Nanobody edits against a DUF3892 domain protein

The starting design was a 120-residue nanobody that set all three CDR loops against its target, a DUF3892 domain-containing protein from Cystobacterineae. The structures here were computed rather than measured, so every effect on binding is a prediction.

Target sequence: MAKWADFIISAVRYDSSGTHIKALKVHVDDGRAHMPRGSIWTFEDVAREILNGHTFITTVRDPNEEGEYAPGAFVHLTLRTHQDKSRKDNLTNLPQF

Starting nanobody: QVQLQESGGGLVQPGGSLRLSCAASGSDFSVISSGWYRQTPGNQRELVATILINGRIIYADSLKGRFTISRENAENTVYLQMNSLKPEDTAIYYCKYKLSREDEEPEDYWGQGTQVTVSS

In silico complex, binder last:
Amino acid sequence: MAKWADFIISAVRYDSSGTHIKALKVHVDDGRAHMPRGSIWTFEDVAREILNGHTFITTVRDPNEEGEYAPGAFVHLTLRTHQDKSRKDNLTNLPQF
Amino acid sequence: QVQLQESGGGLVQPGGSLRLSCAASGSDFSVISSGWYRQTPGNQRELVATILINGRIIYADSLKGRFTISRENAENTVYLQMNSLKPEDTAIYYCKYKLSREDEEPEDYWGQGTQVTVSS
Repeated sequence: MAKWADFIISAVRYDSSGTHIKALKVHVDDGRAHMPRGSIWTFEDVAREILNGHTFITTVRDPNEEGEYAPGAFVHLTLRTHQDKSRKDNLTNLPQF
Repeated sequence: QVQLQESGGGLVQPGGSLRLSCAASGSDFSVISSGWYRQTPGNQRELVATILINGRIIYADSLKGRFTISRENAENTVYLQMNSLKPEDTAIYYCKYKLSREDEEPEDYWGQGTQVTVSS
């Protein structure tokens, strides 16, 4: 299949603190080599469509072909508590026996 | 600007069939999803069926097998084939499109509604 996902995220804008997503640049993945101009989605917009069953992948510019993009990583929703966000990954910080 | 044109409703006997259609007109948008909802007096609109941009179809559990959703992308038209209709299917049916435009957030558009009446 020529398409990578349903939608492509090509850019992110954070709030002034740099910690919260203010906007995402989102494109319909129509299987073309070039991407049209994107839409401006909020985090909630992306989350809603993921829950509706759509897939999202990040992308980066193709270093070998100007104006082209390469696939990045699929986007997933994760629930975290304040404790999960406090310092570092809770599971990876556990001591090994 | 986007306009939705619904058609295909009406009065039918139990066991009969109807085909609803809904065309989205306008320019400079992409269809994220399209589908049908229905509403009876005093109740919230409920999902009937939707087609995602990737072609996946989601039906309400109780309607699977009797109703078939389809689309024609070149015409931006979504269809609902309703077979083996029962009096409990009587409702106003609304098409819904979720659309994406450059530099805008995605937006939901609803048709004006089409009455379907199944009476014995």

CDR1 and CDR2 covered a largely nonpolar patch, with binder I32 against target F7 and W41, and binder L52, I53 and N54 gathered around target D6, F7, V28, G53 and H54. CDR3 ran along target residues 37 to 41, making backbone hydrogen bonds and pairing its E102 and D103 with target R37. Each step edited the nanobody's best version so far, called the parent.

1. The first step was L52->I/N54->H/D103->F. In CDR2, L52 had rested on target G53 and H54, and N54 had hydrogen-bonded to target D6. In CDR3, D103 had a salt bridge to target R37 and a backbone bond to G38. The result was a large predicted loss, with no reliable pose. Phenylalanine cannot keep a salt bridge, but any of the three edits could have been responsible.

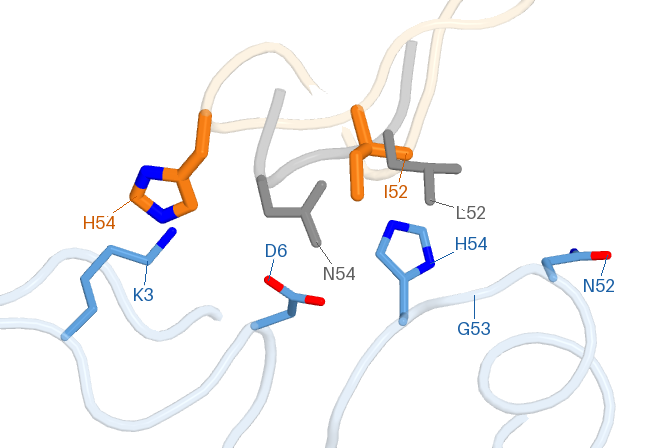
Binder edits N54->H and L52->I are overlaid on the parent's pose near target D6, G53 and H54, with old side chains gray, new ones orange and target residues blue. In every panel, a dashed line is a polar contact in that particular model; the text follows the consensus of the predictions, so the two can differ.

2. L52->S put a small polar side chain where leucine had lain against target G53 and H54. This gave a predicted loss, and the variant could not be placed with confidence. Serine probably covers too little of that target loop to replace the leucine's packing.

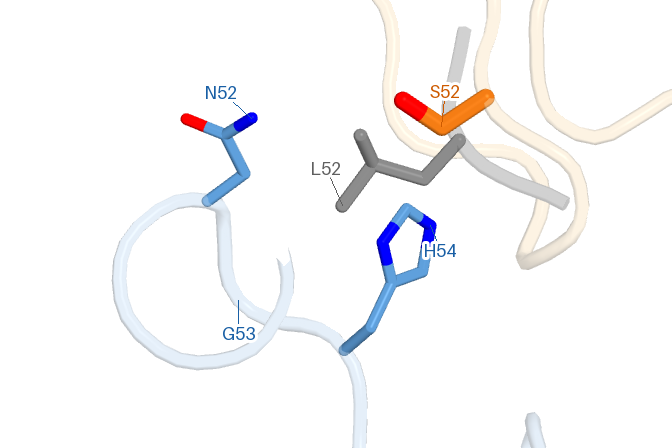
Binder edit L52->S is shown beside target N52, G53 and H54.

3. S33->V/I53->V/K98->D touched all three loops. S33 had no consistent partner, I53 had sat among target D6, F7, V28 and H54, and K98 had formed a salt bridge with target E49 while lying near R48. A large predicted loss followed, and the pose was uncertain. Aspartate might repel E49, and valine might underfill the nonpolar patch, though neither effect was isolated.

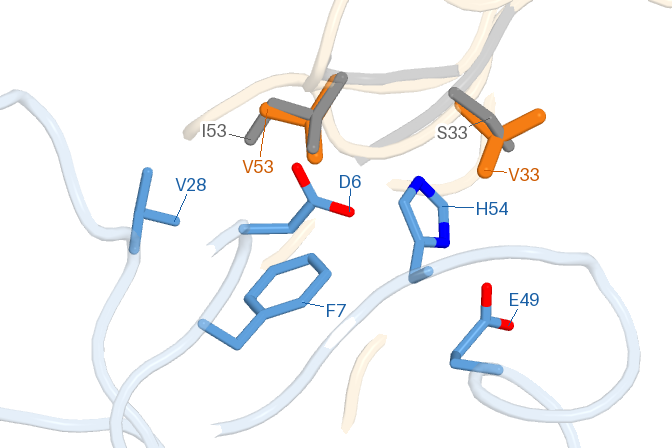
Binder edits I53->V and S33->V are laid onto the parent's pose with target D6, F7, V28, E49 and H54.

4. Next came L52->N/I58->D/S100->P. L52 had contacted target G53 and H54, I58 had grazed target N52, and S100 had hydrogen-bonded to target S39. Predicted binding was about the same, and the parent was kept. The new asparagine lay against target H54, the aspartate found no steady partner, and the proline brushed target R37 and S39. The nanobody also shifted: its S30 reached target V28 and D30, its N54 traded a hydrogen bond to target D6 for one to H54, and its I53 lost its packing on D6 and its backbone bond to H54. These exchanges may have roughly cancelled.

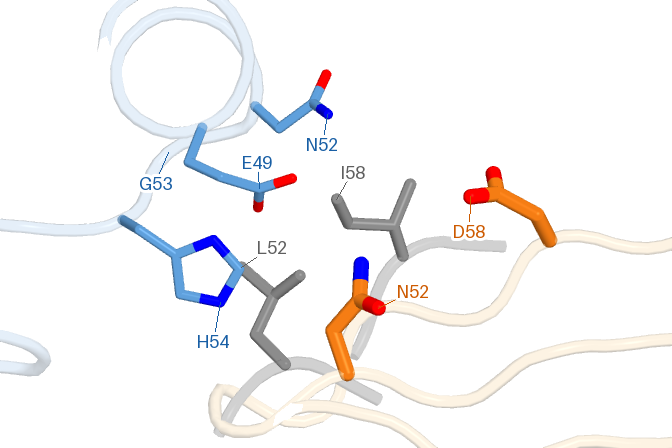
Binder edits L52->N and I58->D appear with target E49, N52, G53 and H54.

5. S30->H enlarged a CDR1 residue that had only skimmed target V28. The prediction was essentially unchanged, so the edit was not carried forward. Histidine did settle against V28, but that extra contact apparently added little.

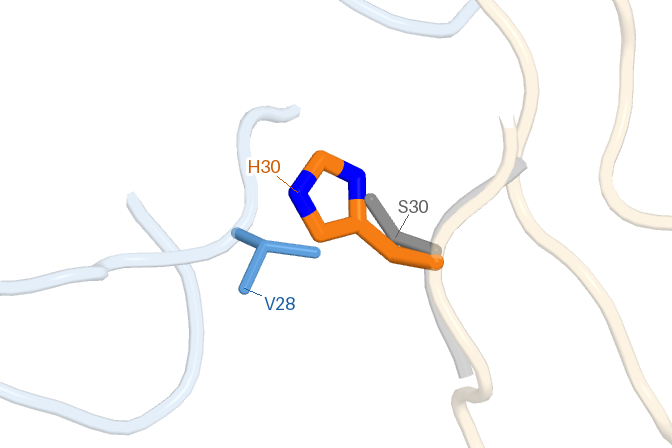
Binder edit S30->H is shown next to target V28.

6. K98->D/S100->G/P106->L altered three CDR3 residues. K98 had paired with target E49, S100 had bonded to target S39, and P106 had leaned on target W41 and D45. The predicted loss was large, leaving no dependable pose. The charge reversal could have contributed, as could a loop loosened by gaining glycine and losing proline.

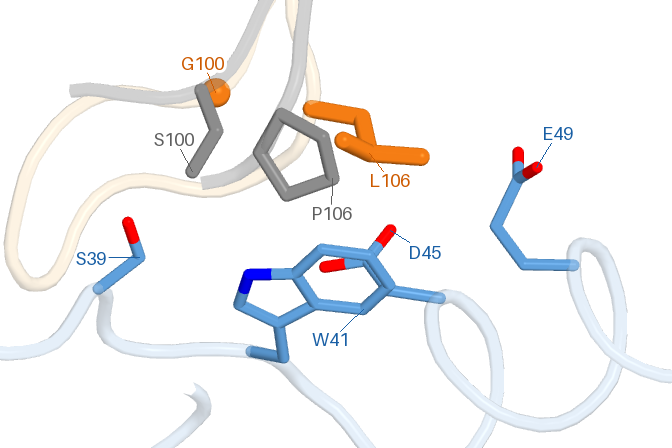
Binder edits P106->L and S100->G are overlaid on the parent's pose near target S39, W41, D45 and E49.

7. L52->R brought a long, charged side chain to the leucine's site on target G53 and H54. It produced a large predicted loss. No convincing pose emerged, but arginine is plausibly too long, and too costly to strip of water, for a spot that leucine had filled.

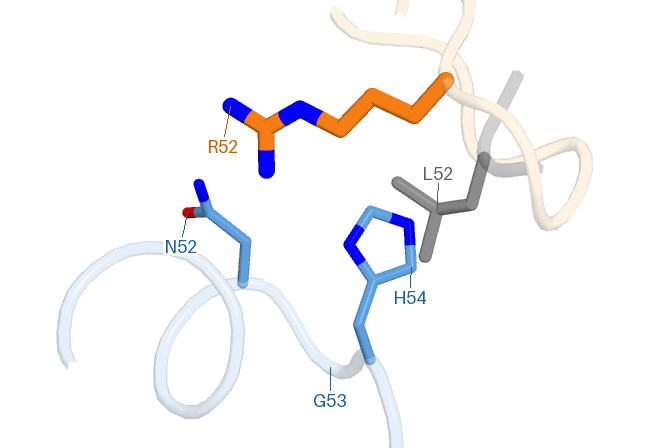
Binder edit L52->R is drawn with target N52, G53 and H54.

8. In S30->D/R101->S/P106->G, the serine had lightly touched target V28, the arginine's backbone had bonded to target S39, and the proline had packed against target W41 and D45. The outcome was a large predicted loss with an unresolved pose. Glycine would give up the proline's packing and stiffness, and the new aspartate might be repelled by target D30. Their shares could not be separated.

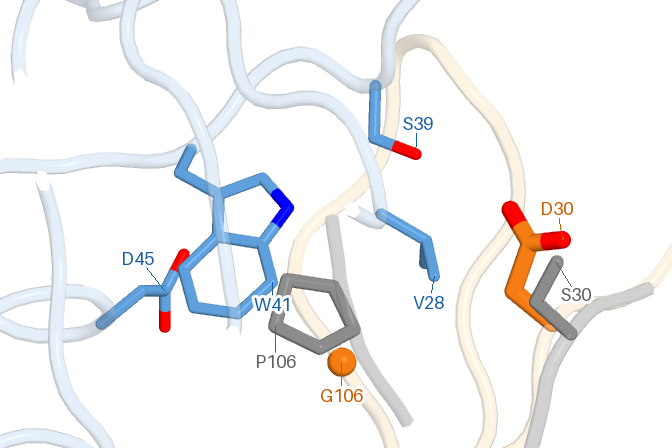
Binder edits P106->G and S30->D are laid onto the parent's pose with target V28, S39, W41 and D45.

9. I53->L/S100->P/R101->E replaced the isoleucine lying on target D6, F7, V28 and H54, along with the two CDR3 residues hydrogen-bonded to target S39. This brought a predicted gain, and the variant became the parent. L53 packed against target D6, F7 and V28, P100 met target R37, and E101 kept the backbone bond to S39. Nearby, binder S30 settled on target V28, binder L52 exchanged target G53 for N52, and binder N54 left target D6 to bond with the backbone of N52. Leucine may have seated CDR2 better, while proline and glutamate may have stiffened CDR3 and suited its basic surroundings. No single edit could be credited.

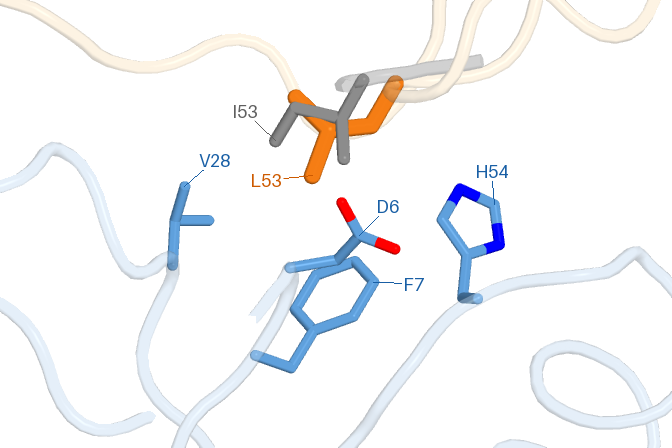
Binder edit I53->L is shown among target D6, F7, V28 and H54.

10. D103->N removed the charge from a residue that, in this parent, formed a salt bridge with target K25 and a backbone bond with target G38. Predicted binding held level, and the parent stayed. Asparagine kept the backbone bond and hydrogen-bonded to K25, suggesting that a neutral polar partner was enough here.

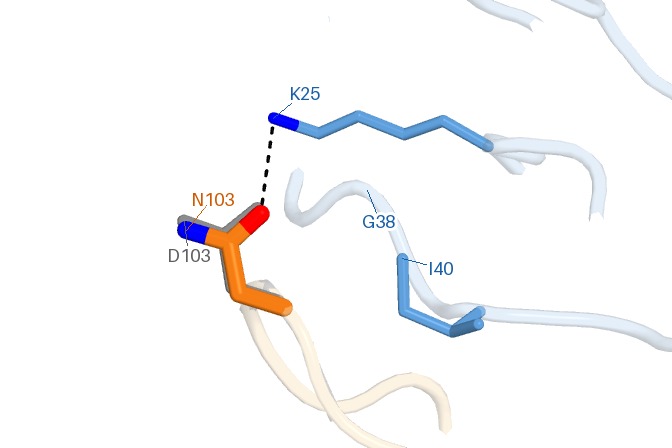
Binder edit D103->N appears with target K25, G38 and I40.

11. L52->A trimmed the leucine, now resting on target N52 and H54, to a methyl side chain. A large predicted loss resulted, with no trustworthy pose. As with serine, the likely cause was too little side chain to pack against the target.

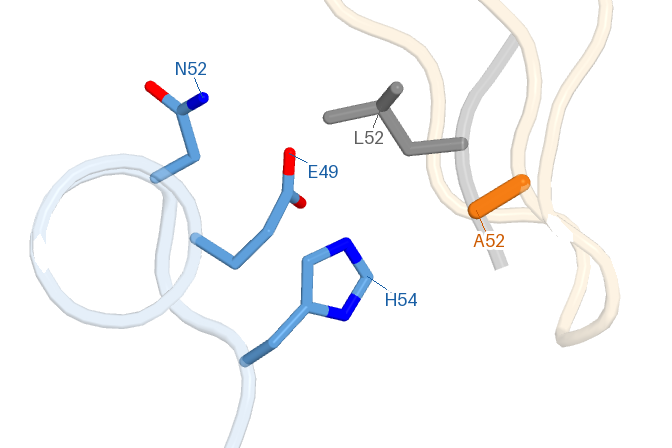
Binder edit L52->A is shown near target E49, N52 and H54.

12. The next step was D28->Y/L53->V/P100->E. D28 in CDR1 had made a salt bridge with target R32, L53 had covered target D6, F7 and V28, and P100 had lain against target R37. Together the edits caused a large predicted loss and left the placement unclear. Losing the salt bridge, shortening the leucine and freeing the CDR3 backbone were all plausible costs. Valine at binder position 53 had now featured in two losses, both times with other edits.

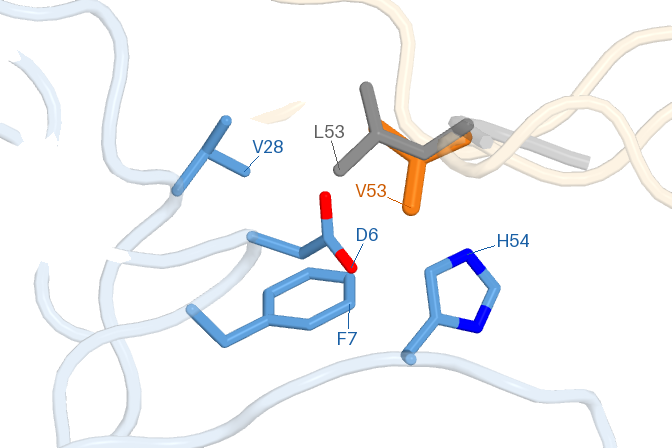
Binder edit L53->V is overlaid on the parent's pose among target D6, F7, V28 and H54.

13. N54->R replaced an asparagine that had hydrogen-bonded to the backbone of target N52 and G53, and had both bonded to and packed against target H54. The predicted loss was large. Arginine still touched H54, kept the backbone bond to it and gained a salt bridge with target D6, while binder P100 added a backbone bond to target R37. However, the asparagine's side-chain hydrogen bonds were gone. That close-fitting network was apparently worth more than the new charge pair.

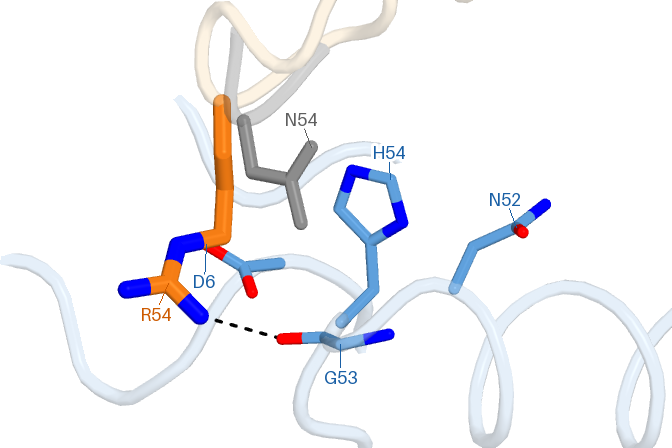
Binder edit N54->R is drawn with target D6, N52, G53 and H54.

14. I32->T/R56->K/P100->G changed a packing residue in each loop. I32 had contacted target F7 and W41, R56 target N52, and P100 target R37. The variant showed a large predicted loss and had no well-defined pose. Threonine offers aromatic rings less nonpolar surface, lysine lacks arginine's flat end, and glycine loosens the loop, so each could have played a part.

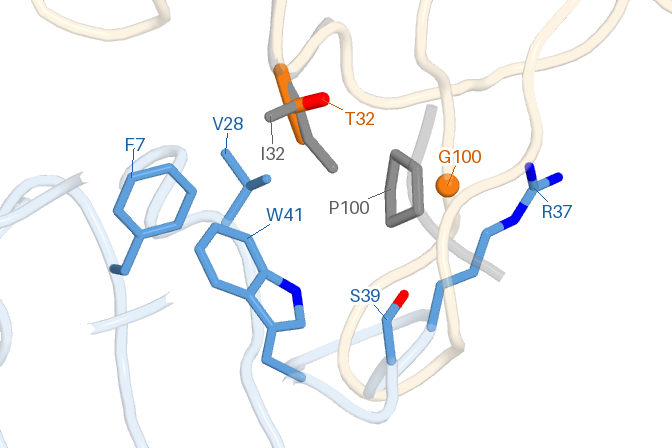
Binder edits I32->T and P100->G are laid onto the parent's pose near target F7, R37, S39 and W41.

15. L52->G removed the side chain that lay against target N52 and H54. This gave a large predicted loss, and the binding geometry could not be established. Lost packing was again the likely reason, perhaps compounded by a more flexible CDR2.

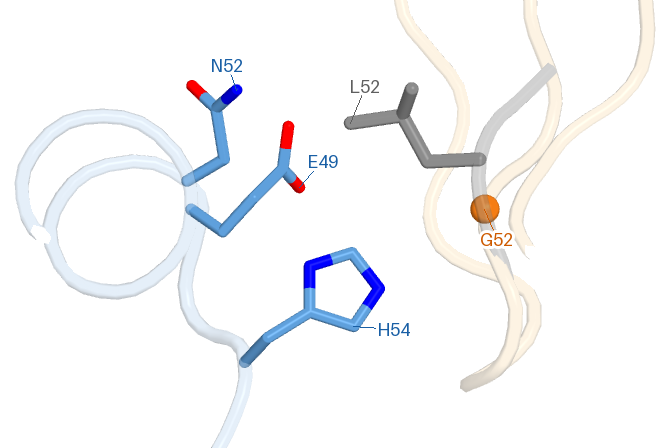
Binder edit L52->G is shown with target E49, N52 and H54.

16. N54->F put an aromatic ring in place of the amide that bonded to target N52, G53 and H54. There was a large predicted loss, without a credible pose. Phenylalanine cannot make those side-chain hydrogen bonds and, like arginine, is probably too bulky for the site.

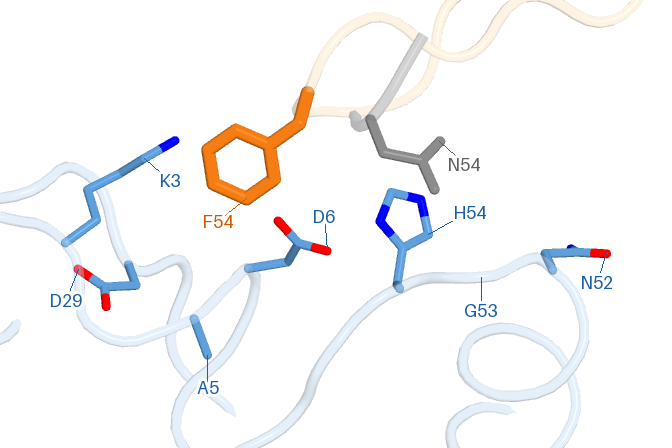
Binder edit N54->F appears near target D6, N52, G53 and H54.

17. E105->P changed a CDR3 residue that had only glanced off target I40. It yielded a predicted gain and was kept. Proline touched I40 just as lightly, while binder P100 lost its packing on target R37 and binder E102 lost its bond to that residue's backbone. The contacts therefore did not explain the gain. Proline may have helped hold CDR3 in its bound shape, or removing a charge may have eased repulsion within a very acidic loop.

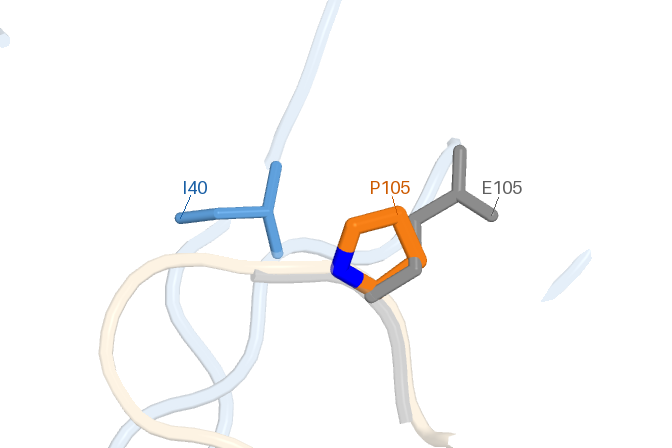
Binder edit E105->P is shown beside target I40.

The best design came from step 17 and carried I53->L/S100->P/R101->E/E105->P, which together amounted to a large predicted gain over the start, with a confidently modelled interface.

Final nanobody: QVQLQESGGGLVQPGGSLRLSCAASGSDFSVISSGWYRQTPGNQRELVATILLNGRIIYADSLKGRFTISRENAENTVYLQMNSLKPEDTAIYYCKYKLPEEDEPPEDYWGQGTQVTVSS

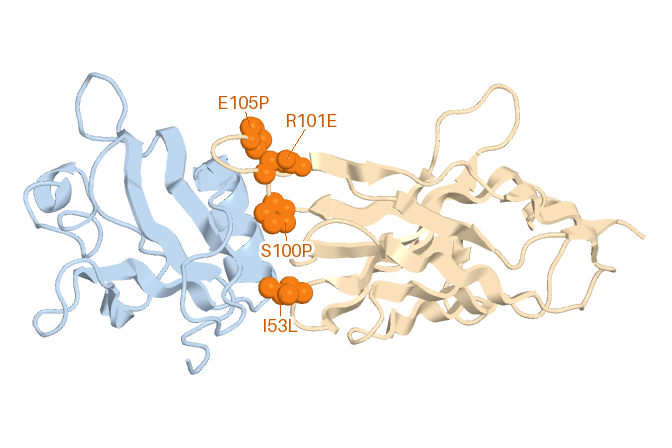
The whole final complex is shown with the target pale blue, the binder pale orange and the side chains that differ from the start as orange spheres.

Against this target, the predictions favor a closely fitted CDR2, and the clearest evidence concerns binder positions 52 and 54. Position 52 is best served by a medium-sized side chain such as leucine, packed against target N52 and H54. Glycine, alanine, serine and arginine each brought predicted losses, while asparagine was tolerated alongside other edits in a shifted pose. Position 54 favors asparagine, whose compact amide bonds to the same stretch of target, over bulky arginine or phenylalanine, even when a salt bridge is on offer. Binder I32 and L53 supply nonpolar cover for target F7, with L53 also reaching V28, and binder D28 and R56 meet target R32 and N52 respectively. These four were edited only in combinations, so their individual preferences are less certain.

In CDR3, the predictions favor backbone hydrogen bonds from binder positions 101, 103 and 104 to target G38, S39 and I40, with binder E102 and an aspartate or asparagine at 103 facing target K25, and binder P106 against target W41. Proline at binder position 105 was the only edit to give a predicted gain alone, while proline at 100 was part of a favorable combination. Glycine at 100 or 106, valine at 53 and aspartate at 98 appeared only in combinations with large predicted losses, and are reasonable to avoid, though none was tested by itself.